Design review of a nanobody against a DUF3006 domain-containing protein

The starting design was a nanobody (VHH) lying across the strands of an acidic target, a DUF3006 domain-containing protein. All structures and binding outcomes here were computed, and none was measured. Numbering is sequential along each chain, not by an antibody scheme.

Target: MVSDGTYTAVVDRFEGELAVLLLEADGETVDELVLDGEELPEAGRHVDAVLTVTLVDGETQEFAYEVDQTETRSERAQRRFDSLSQRLPTDEDGSDST

Starting design: QVQLQESGGGLVQAGGSLRLSCAVSGITITLYNMYWYRQAPGKQRELVAIIFKSGKPGYADSAKGRFTISRDNTKNTVYLQMDNLKPEDTAVYYCNAKRPFGSYWGQGTQVTVSS

Predicted starting complex, target first:
Amino acid sequence: MVSDGTYTAVVDRFEGELAVLLLEADGETVDELVLDGEELPEAGRHVDAVLTVTLVDGETQEFAYEVDQTETRSERAQRRFDSLSQRLPTDEDGSDST
Amino acid sequence: QVQLQESGGGLVQAGGSLRLSCAVSGITITLYNMYWYRQAPGKQRELVAIIFKSGKPGYADSAKGRFTISRDNTKNTVYLQMDNLKPEDTAVYYCNAKRPFGSYWGQGTQVTVSS
Repeated sequence: MVSDGTYTAVVDRFEGELAVLLLEADGETVDELVLDGEELPEAGRHVDAVLTVTLVDGETQEFAYEVDQTETRSERAQRRFDSLSQRLPTDEDGSDST
Repeated sequence: QVQLQESGGGLVQAGGSLRLSCAVSGITITLYNMYWYRQAPGKQRELVAIIFKSGKPGYADSAKGRFTISRDNTKNTVYLQMDNLKPEDTAVYYCNAKRPFGSYWGQGTQVTVSS
């Protein structure tokens, strides 16, 4: 049974005019959604964009672009990358840098 | 029990046409987004086309202009009309019915396009 609510979605890729999103719960991918890319907010029409999606009765209703979450994930990925590049002597990122 | 049964595949010469069918039982297709995927040997499965619950179609670039997805709600059946087929279209084609947190797959039908 699908629960109504708000979920996080991340744009994984585009297939022509279609956007493929990965739906997340508790930091894990739990589903994949396909929609017309024009149904996304314009600011979220790019790979790695983070959005919230509202489900009602198993239906996606609306998407909201999450600029802060998108930037936070990009910064976290860059920090993780920088840490791997510098790991020879010390670990510069914190264990809870999320 | 939900069942999706693809048919209509086969061998066809390049430039030819095929019409795939996906007969569905156990669910009503208008309550789902309905998809066609394909998978060639040694490649990852790729999206070909979708027909949304509203009836609006969508296509991956590889299919746009050559393939047409449609449905017949009275027969609970989804179709993929494939025109101007190319050897690159050779794959197993799968029908898929999807809602958030719910997905059903067919067994696939082979399409082989000879040059």

In the binder's CDR3, Phe101 packed against target Val2, Tyr7, Leu23, Val30, Asp31 and Leu55, while Pro100 rested on target Leu33 and Leu55. Binder Lys98 paired with target Asp31, and Arg99 hydrogen-bonded to the target Asp57 backbone. Binder Tyr35, Leu47, Ile50 and Phe52 covered a second patch around target Leu18, Val34 and Leu35. Binder Lys53, Lys56 and Lys64 formed salt bridges with target Glu59, Asp36 and Glu17, respectively.

Every change below was made to the binder, and each trial was compared with the incumbent, the best design up to that point.

Trial 1. For the p.Phe101Ile variant, the predicted strength of binding shrank. Isoleucine still met target Val2, Tyr7, Leu23 and Leu55 but left Val30 and Asp31, and the backbone hydrogen bond to Asp31 passed to binder Gly102. A short, branched side chain probably could not span this patch.

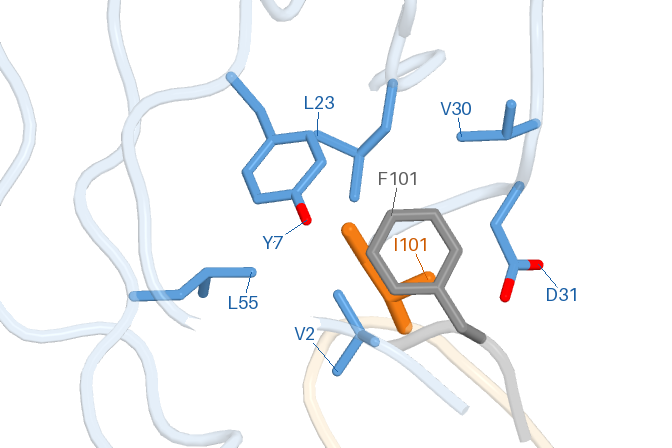
The p.Phe101Ile change beside target Tyr7, Leu23, Val30 and Asp31, with the old side chain gray, the new one orange and target residues blue. In every panel, a dashed line is a polar contact in that particular model; the text counts only contacts that most of the models share.

Trial 2. Where p.Tyr35Asp/p.Lys53Arg/p.Gly58Thr/p.Arg99Gln was made, predicted affinity slipped. The pose shifted, and binder residue 35 and Ile50 both lost their packing on the target. Arg53 paired with target Glu39 instead of Glu59, while Gln99 moved to target Met1 and the Gly58 backbone. No single change could be blamed.

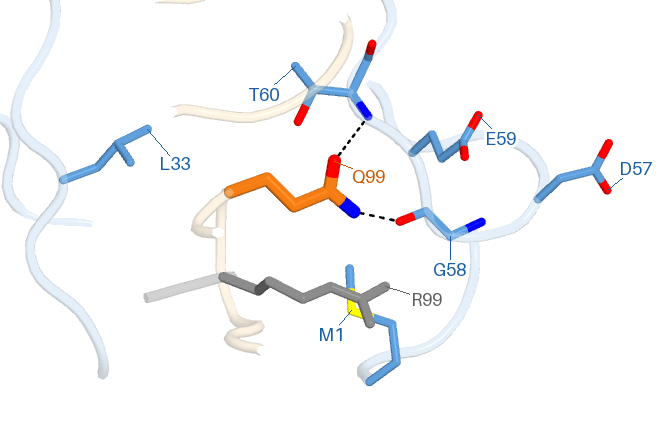
The p.Arg99Gln change beside target Met1, Asp57 and Gly58.

Trial 3. The predicted effect of p.Lys98Gln on affinity was detrimental. The CDR3 lysine had held target Asp31 by a salt bridge and the Glu32 backbone by a hydrogen bond, and the variant could not be placed reliably. Glutamine apparently failed to reproduce that hold, whether through charge or shape.

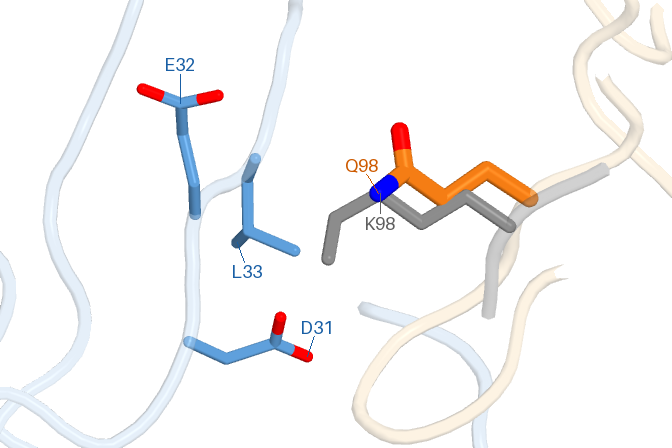
The p.Lys98Gln change beside target Asp31, Glu32 and Leu33.

Trial 4. With p.Ile50Leu/p.Pro57Asp/p.Arg99Gln/p.Phe101Tyr, affinity was expected to decrease sharply. No dependable binding mode emerged. The changes touched both hydrophobic patches, through binder residues 50 and 101, and put an acid near target Glu17, any of which might have hurt.

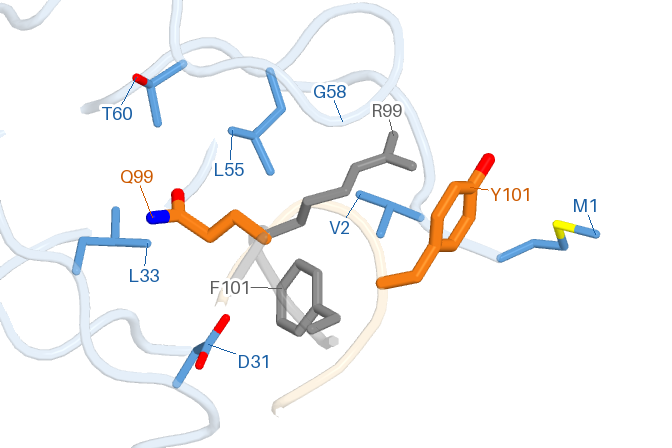
The p.Phe101Tyr and p.Arg99Gln changes, laid onto the earlier pose, beside target Met1, Val2, Asp31 and Leu55.

Trial 5. The combination p.Phe52Trp/p.Phe101Met/p.Gly102Gln improved predicted binding and became the incumbent. In CDR2, Trp52 kept target Leu18, Leu35 and Asp36 and added packing and a hydrogen bond at Val34, whose backbone could accept the indole NH. Met101 gave up target Leu23 and Leu55 but, unlike isoleucine, kept Val30 and Asp31, perhaps through its longer, flexible chain. Gln102 made no lasting contact. The credit could not be divided.

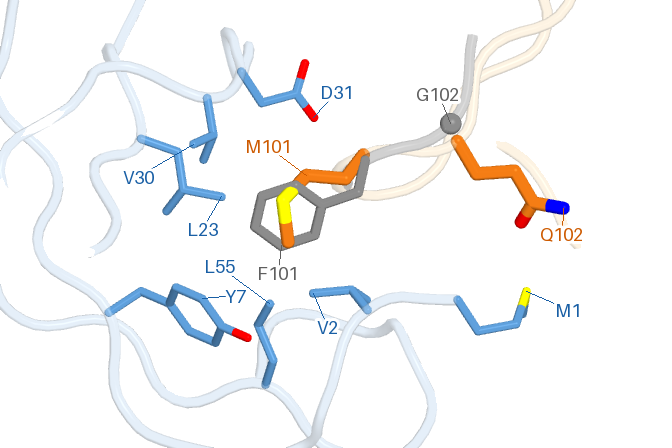
The p.Phe101Met and p.Gly102Gln changes beside target Val2, Tyr7, Val30 and Asp31.

Trial 6. When p.Tyr35Trp was evaluated, the result was a far looser predicted binder than the incumbent. The CDR1 tyrosine had rested on target Val34, and tryptophan left no credible pose. The larger ring may have crowded a spot already shared with binder Leu47, Ile50 and Trp52.

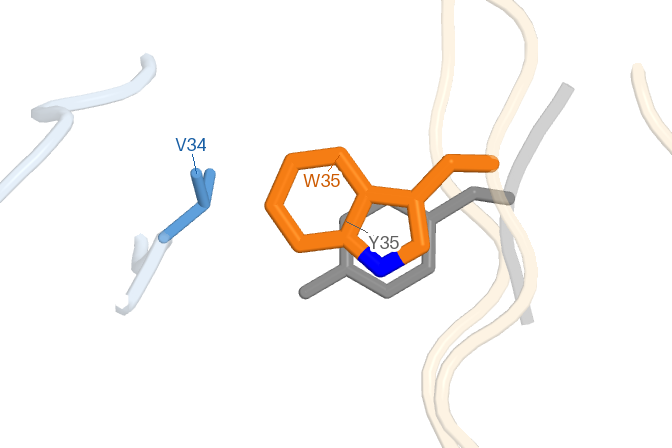
The p.Tyr35Trp change beside target Val34.

Trial 7. For the p.Trp52Phe/p.Lys53Asn/p.Gly58Ala/p.Pro100Ile variant, computed binding strength shrank greatly. Its placement was uncertain. It had given up the indole that bonded to target Val34, the lysine paired with target Glu59 and the proline on target Leu33, Leu55 and Gly58, so the cause stayed unresolved.

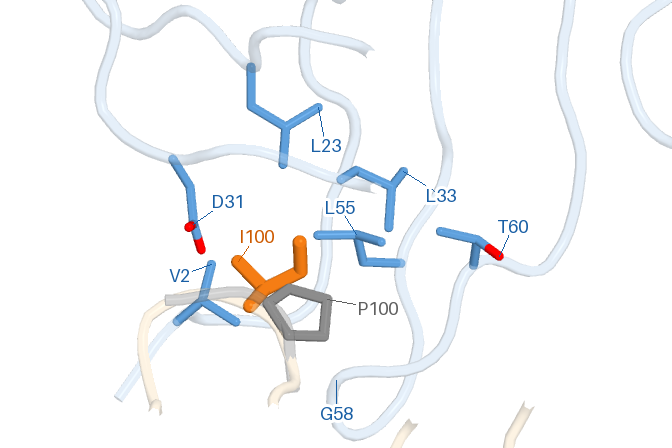
The p.Pro100Ile change beside target Leu33, Leu55 and Gly58.

Trial 8. Where p.Gly58Ser/p.Tyr59Leu/p.Arg99Ser/p.Gln102Lys was made, modelled affinity slipped a long way. The complex could not be modelled with confidence. Binder residues 58, 59 and 102 had had little or no contact, whereas Arg99 had engaged the target's Asp57 backbone, Gly58 and Glu59. Losing its reach and charge was a plausible but unisolated cause.

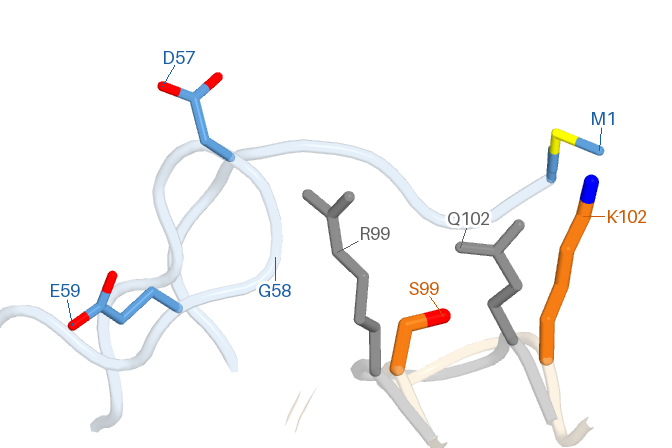
The p.Arg99Ser and p.Gln102Lys changes beside target Met1, Asp57, Gly58 and Glu59.

Trial 9. The computed effect of p.Gln102Asp on affinity was detrimental. Neither side chain held a steady contact, yet binder Trp52 lost its packing on target Val34 and Arg99 its bond to the target Asp57 backbone. The effect seemed indirect, possibly repulsion between this part of CDR3 and the acidic target.

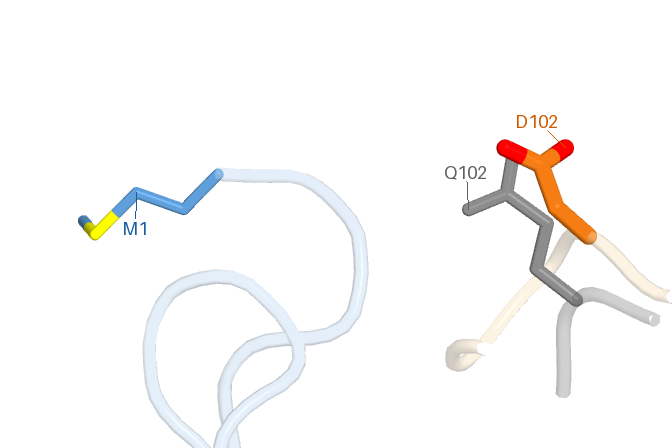
The p.Gln102Asp change beside target Met1.

Trial 10. With p.Lys56Arg/p.Pro57Met/p.Gly58Arg/p.Arg99Phe, affinity was expected to decrease steeply. No trustworthy pose was found. Replacing a proline and a glycine could have reshaped CDR2 beside the salt bridge to target Asp36, and Phe99 had no charge to offer target Glu59.

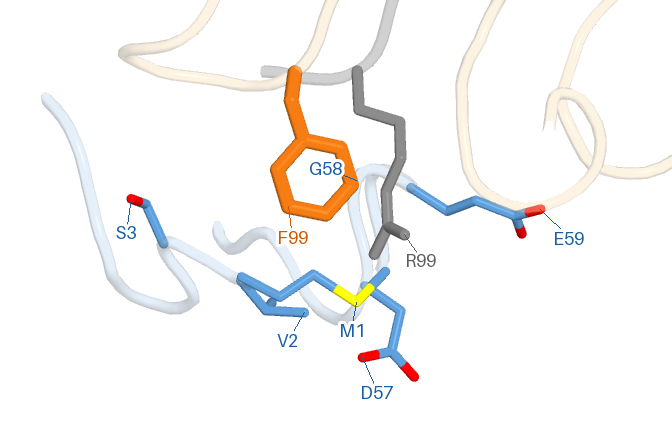
The p.Arg99Phe change beside target Asp57, Gly58 and Glu59.

Trial 11. The change p.Tyr35Ser improved predicted binding and was carried into the incumbent. The contacts did not explain this: serine no longer packed on target Val34, and binder Lys98 lost its bond to the target Glu32 backbone. Together with the tryptophan result, it suggested relief of crowding. The lost tyrosine contact was therefore an unlikely explanation for trial 2.

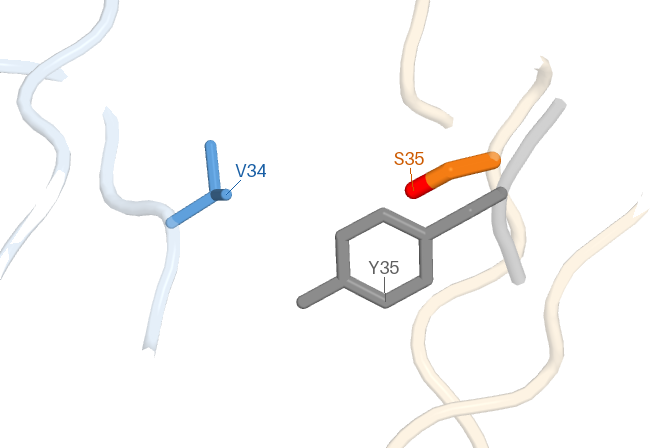
The p.Tyr35Ser change beside target Val34.

Trial 12. On evaluation, p.Trp52Gln/p.Gly58Leu/p.Tyr59Leu/p.Arg99Tyr gave a looser predicted binder than the incumbent. Gln52 left the hydrophobic patch and only grazed target Glu39. Binder Leu58 picked up target Leu18 and Leu35, but Leu47 and Ile50 lost packing there. Tyr99 lay against target Met1, Asp57 and Gly58 without the Glu59 salt bridge. The new contacts seemingly did not repay the losses.

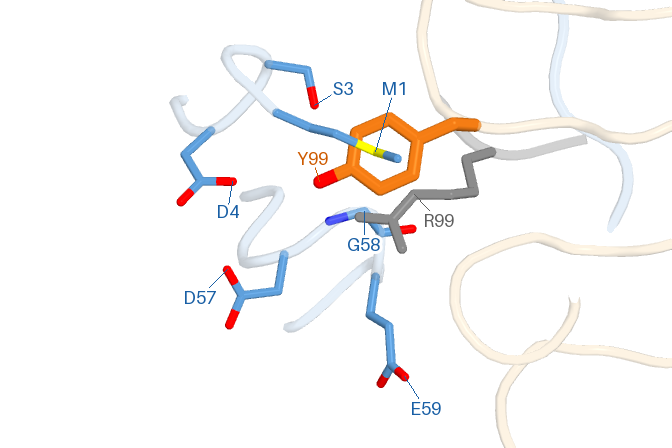
The p.Arg99Tyr change beside target Met1, Asp57, Gly58 and Glu59.

Trial 13. For the p.Ile50Met/p.Lys98Arg/p.Arg99Asn/p.Pro100Ala variant, predicted binding strength shrank markedly. The binder found no reliable position. Arg98 preserved the charge facing target Asp31, but that did not suffice with the partners of target Glu59, Leu33 and Leu18 also replaced.

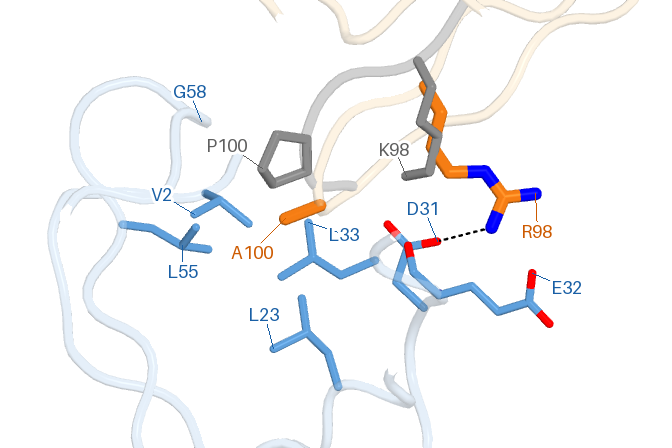
The p.Pro100Ala and p.Lys98Arg changes beside target Asp31, Leu33 and Leu55.

Trial 14. Where p.Tyr59Glu/p.Lys98Asp/p.Arg99Tyr was made, predicted affinity fell heavily. No convincing complex formed in the model. The changes removed the CDR3 partners of target Asp31 and Glu59 and introduced acids near target Asp31 and Glu15, making repulsion a likely contributor.

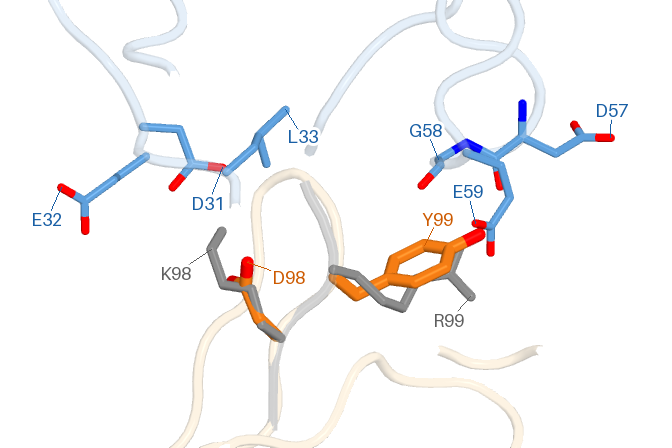
The p.Arg99Tyr and p.Lys98Asp changes, laid onto the earlier pose, beside target Asp31, Asp57 and Glu59.

Trial 15. The expected effect of p.Gly58Ala/p.Arg99Tyr/p.Pro100Gly on affinity was strongly detrimental. Ala58 gained target Leu18, and Tyr99 kept the bond to the target Asp57 backbone, but the salt bridges to target Glu59 and Asp36 vanished. Gly100 traded proline's packing for a backbone hydrogen bond with target Gly58. An uncovered hydrophobic spot and a floppier loop may both have mattered.

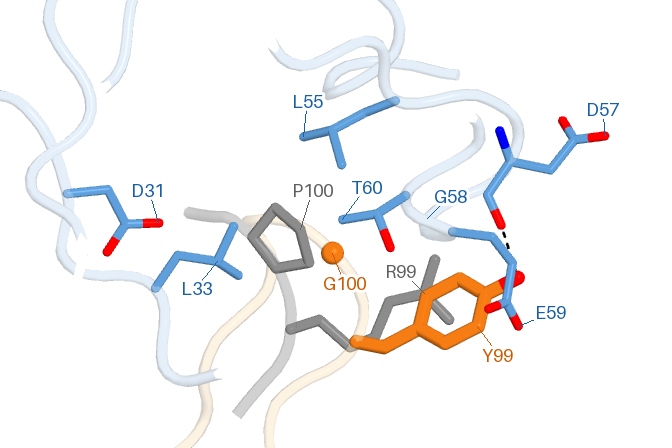
The p.Pro100Gly and p.Arg99Tyr changes beside target Leu33, Leu55, Gly58 and Glu59.

Trial 16. With p.Pro100Met, affinity was expected to decrease. Methionine kept target Leu33 and Leu55 and exchanged Gly58 for Leu23, but neighboring binder Arg99 lost its bond to the target Asp57 backbone. Proline thus appeared to shape the loop as well as fill space.

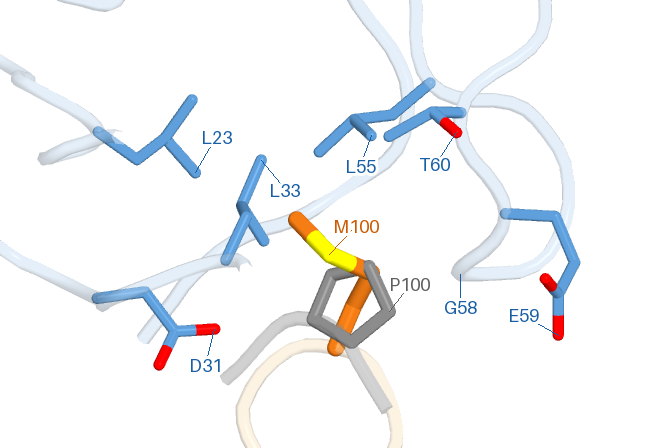
The p.Pro100Met change beside target Leu23, Leu33 and Leu55.

Trial 17. The change p.Pro100Glu greatly worsened predicted binding. Glutamate packed against target Gly58 and bonded to its backbone but abandoned Leu33 and Leu55, and binder Arg99 again lost its backbone partner. The larger penalty than with methionine fitted a site that preferred nonpolar side chains.

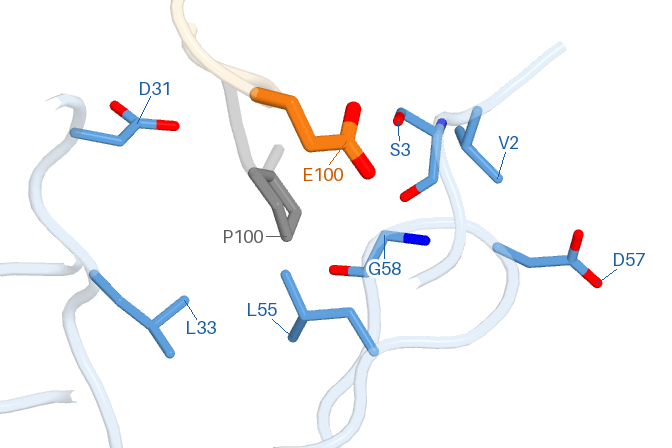
The p.Pro100Glu change beside target Leu33, Leu55 and Gly58.

Trial 18. When p.Leu31Arg/p.Gly58Ser/p.Pro100Met was evaluated, it gave a much looser predicted binder than the incumbent. No pose could be trusted. Methionine alone had cost less, so the other changes probably added harm, although binder Leu31 and Gly58 had only brushed target Glu59 and Leu18, respectively.

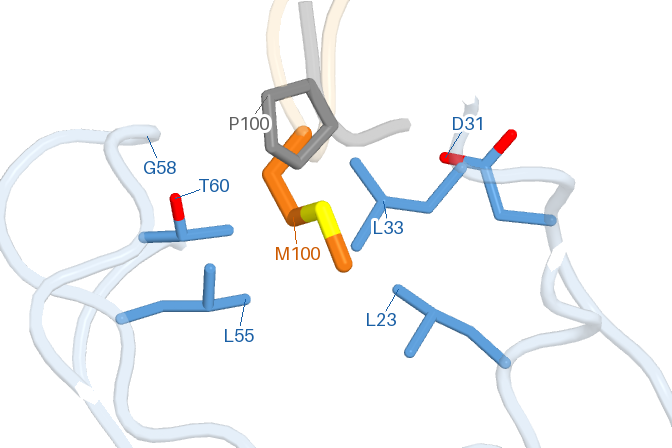
The p.Pro100Met change beside target Leu23, Leu33, Leu55 and Gly58.

Trial 19. For the p.Leu31Ile/p.Asn33Asp/p.Trp52Phe/p.Lys98His variant, predicted binding strength grew, and it became the incumbent. His98 replaced the salt bridge to target Asp31 with a hydrogen bond, bonded to the Glu32 backbone and packed on Leu33, a mix suited to a polar ring. Phe52 kept target Leu18, Leu35 and Asp36 but released Val34. In CDR1, Ile31 had no steady contact and Asp33 merely grazed target Val34. Binder Met101 gained target Leu23, while Leu47 lost target Leu18. Histidine was a plausible contributor but was never tested alone.

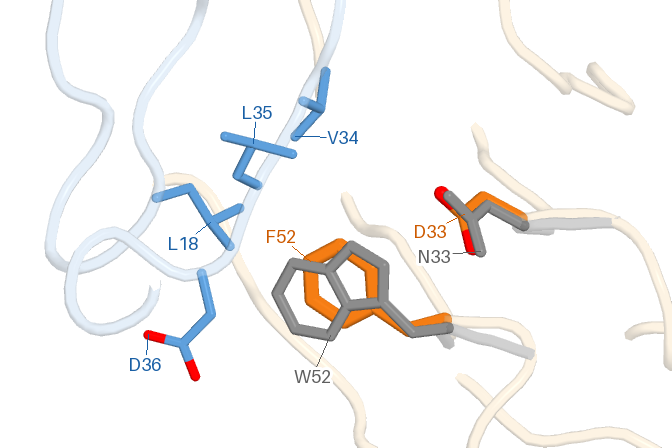
The p.Trp52Phe and p.Asn33Asp changes beside target Leu18, Val34, Leu35 and Asp36.

The best design overall came from trial 19 and was predicted to bind far better than the start, with a confidently modelled interface. It carried p.Leu31Ile/p.Asn33Asp/p.Tyr35Ser/p.Lys98His/p.Phe101Met/p.Gly102Gln, with residue 52 back at phenylalanine.

Final design: QVQLQESGGGLVQAGGSLRLSCAVSGITITIYDMSWYRQAPGKQRELVAIIFKSGKPGYADSAKGRFTISRDNTKNTVYLQMDNLKPEDTAVYYCNAHRPMQSYWGQGTQVTVSS

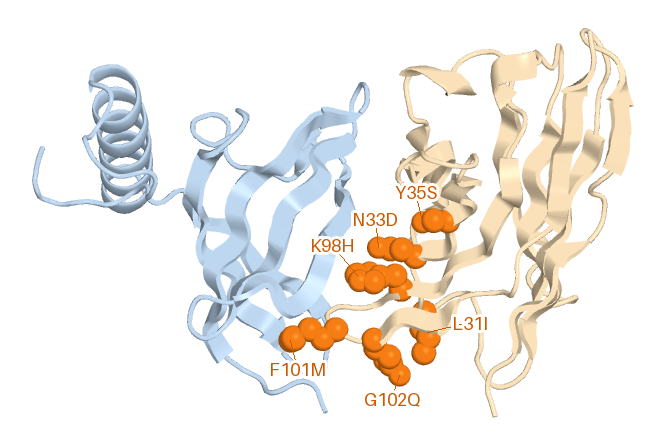
The whole final complex, with the target pale blue, the binder pale orange and side chains that differ from the start as orange spheres.

The predictions favored covering two hydrophobic patches on this target. On the first, binder position 100 did best as proline, against target Leu33 and Leu55, and position 101 as a nonpolar residue able to reach from target Val2 and Tyr7 to Val30 and Asp31, such as methionine or phenylalanine. On the second, around target Leu18, Val34 and Leu35, they favored binder Leu47, Ile50 and an aromatic residue at 52, with a small serine at 35.

Around those patches, the better designs kept binder Lys53 and Arg99 for target Glu59, Lys56 for target Asp36, and histidine or lysine at 98 for target Asp31. Single changes argued against tryptophan at binder position 35, glutamine at 98, methionine or especially glutamate at 100, isoleucine at 101 and aspartate at 102. Every variant that replaced binder Gly58 or Arg99 also had lower predicted affinity, but always alongside other changes, so the case for keeping those two was less direct.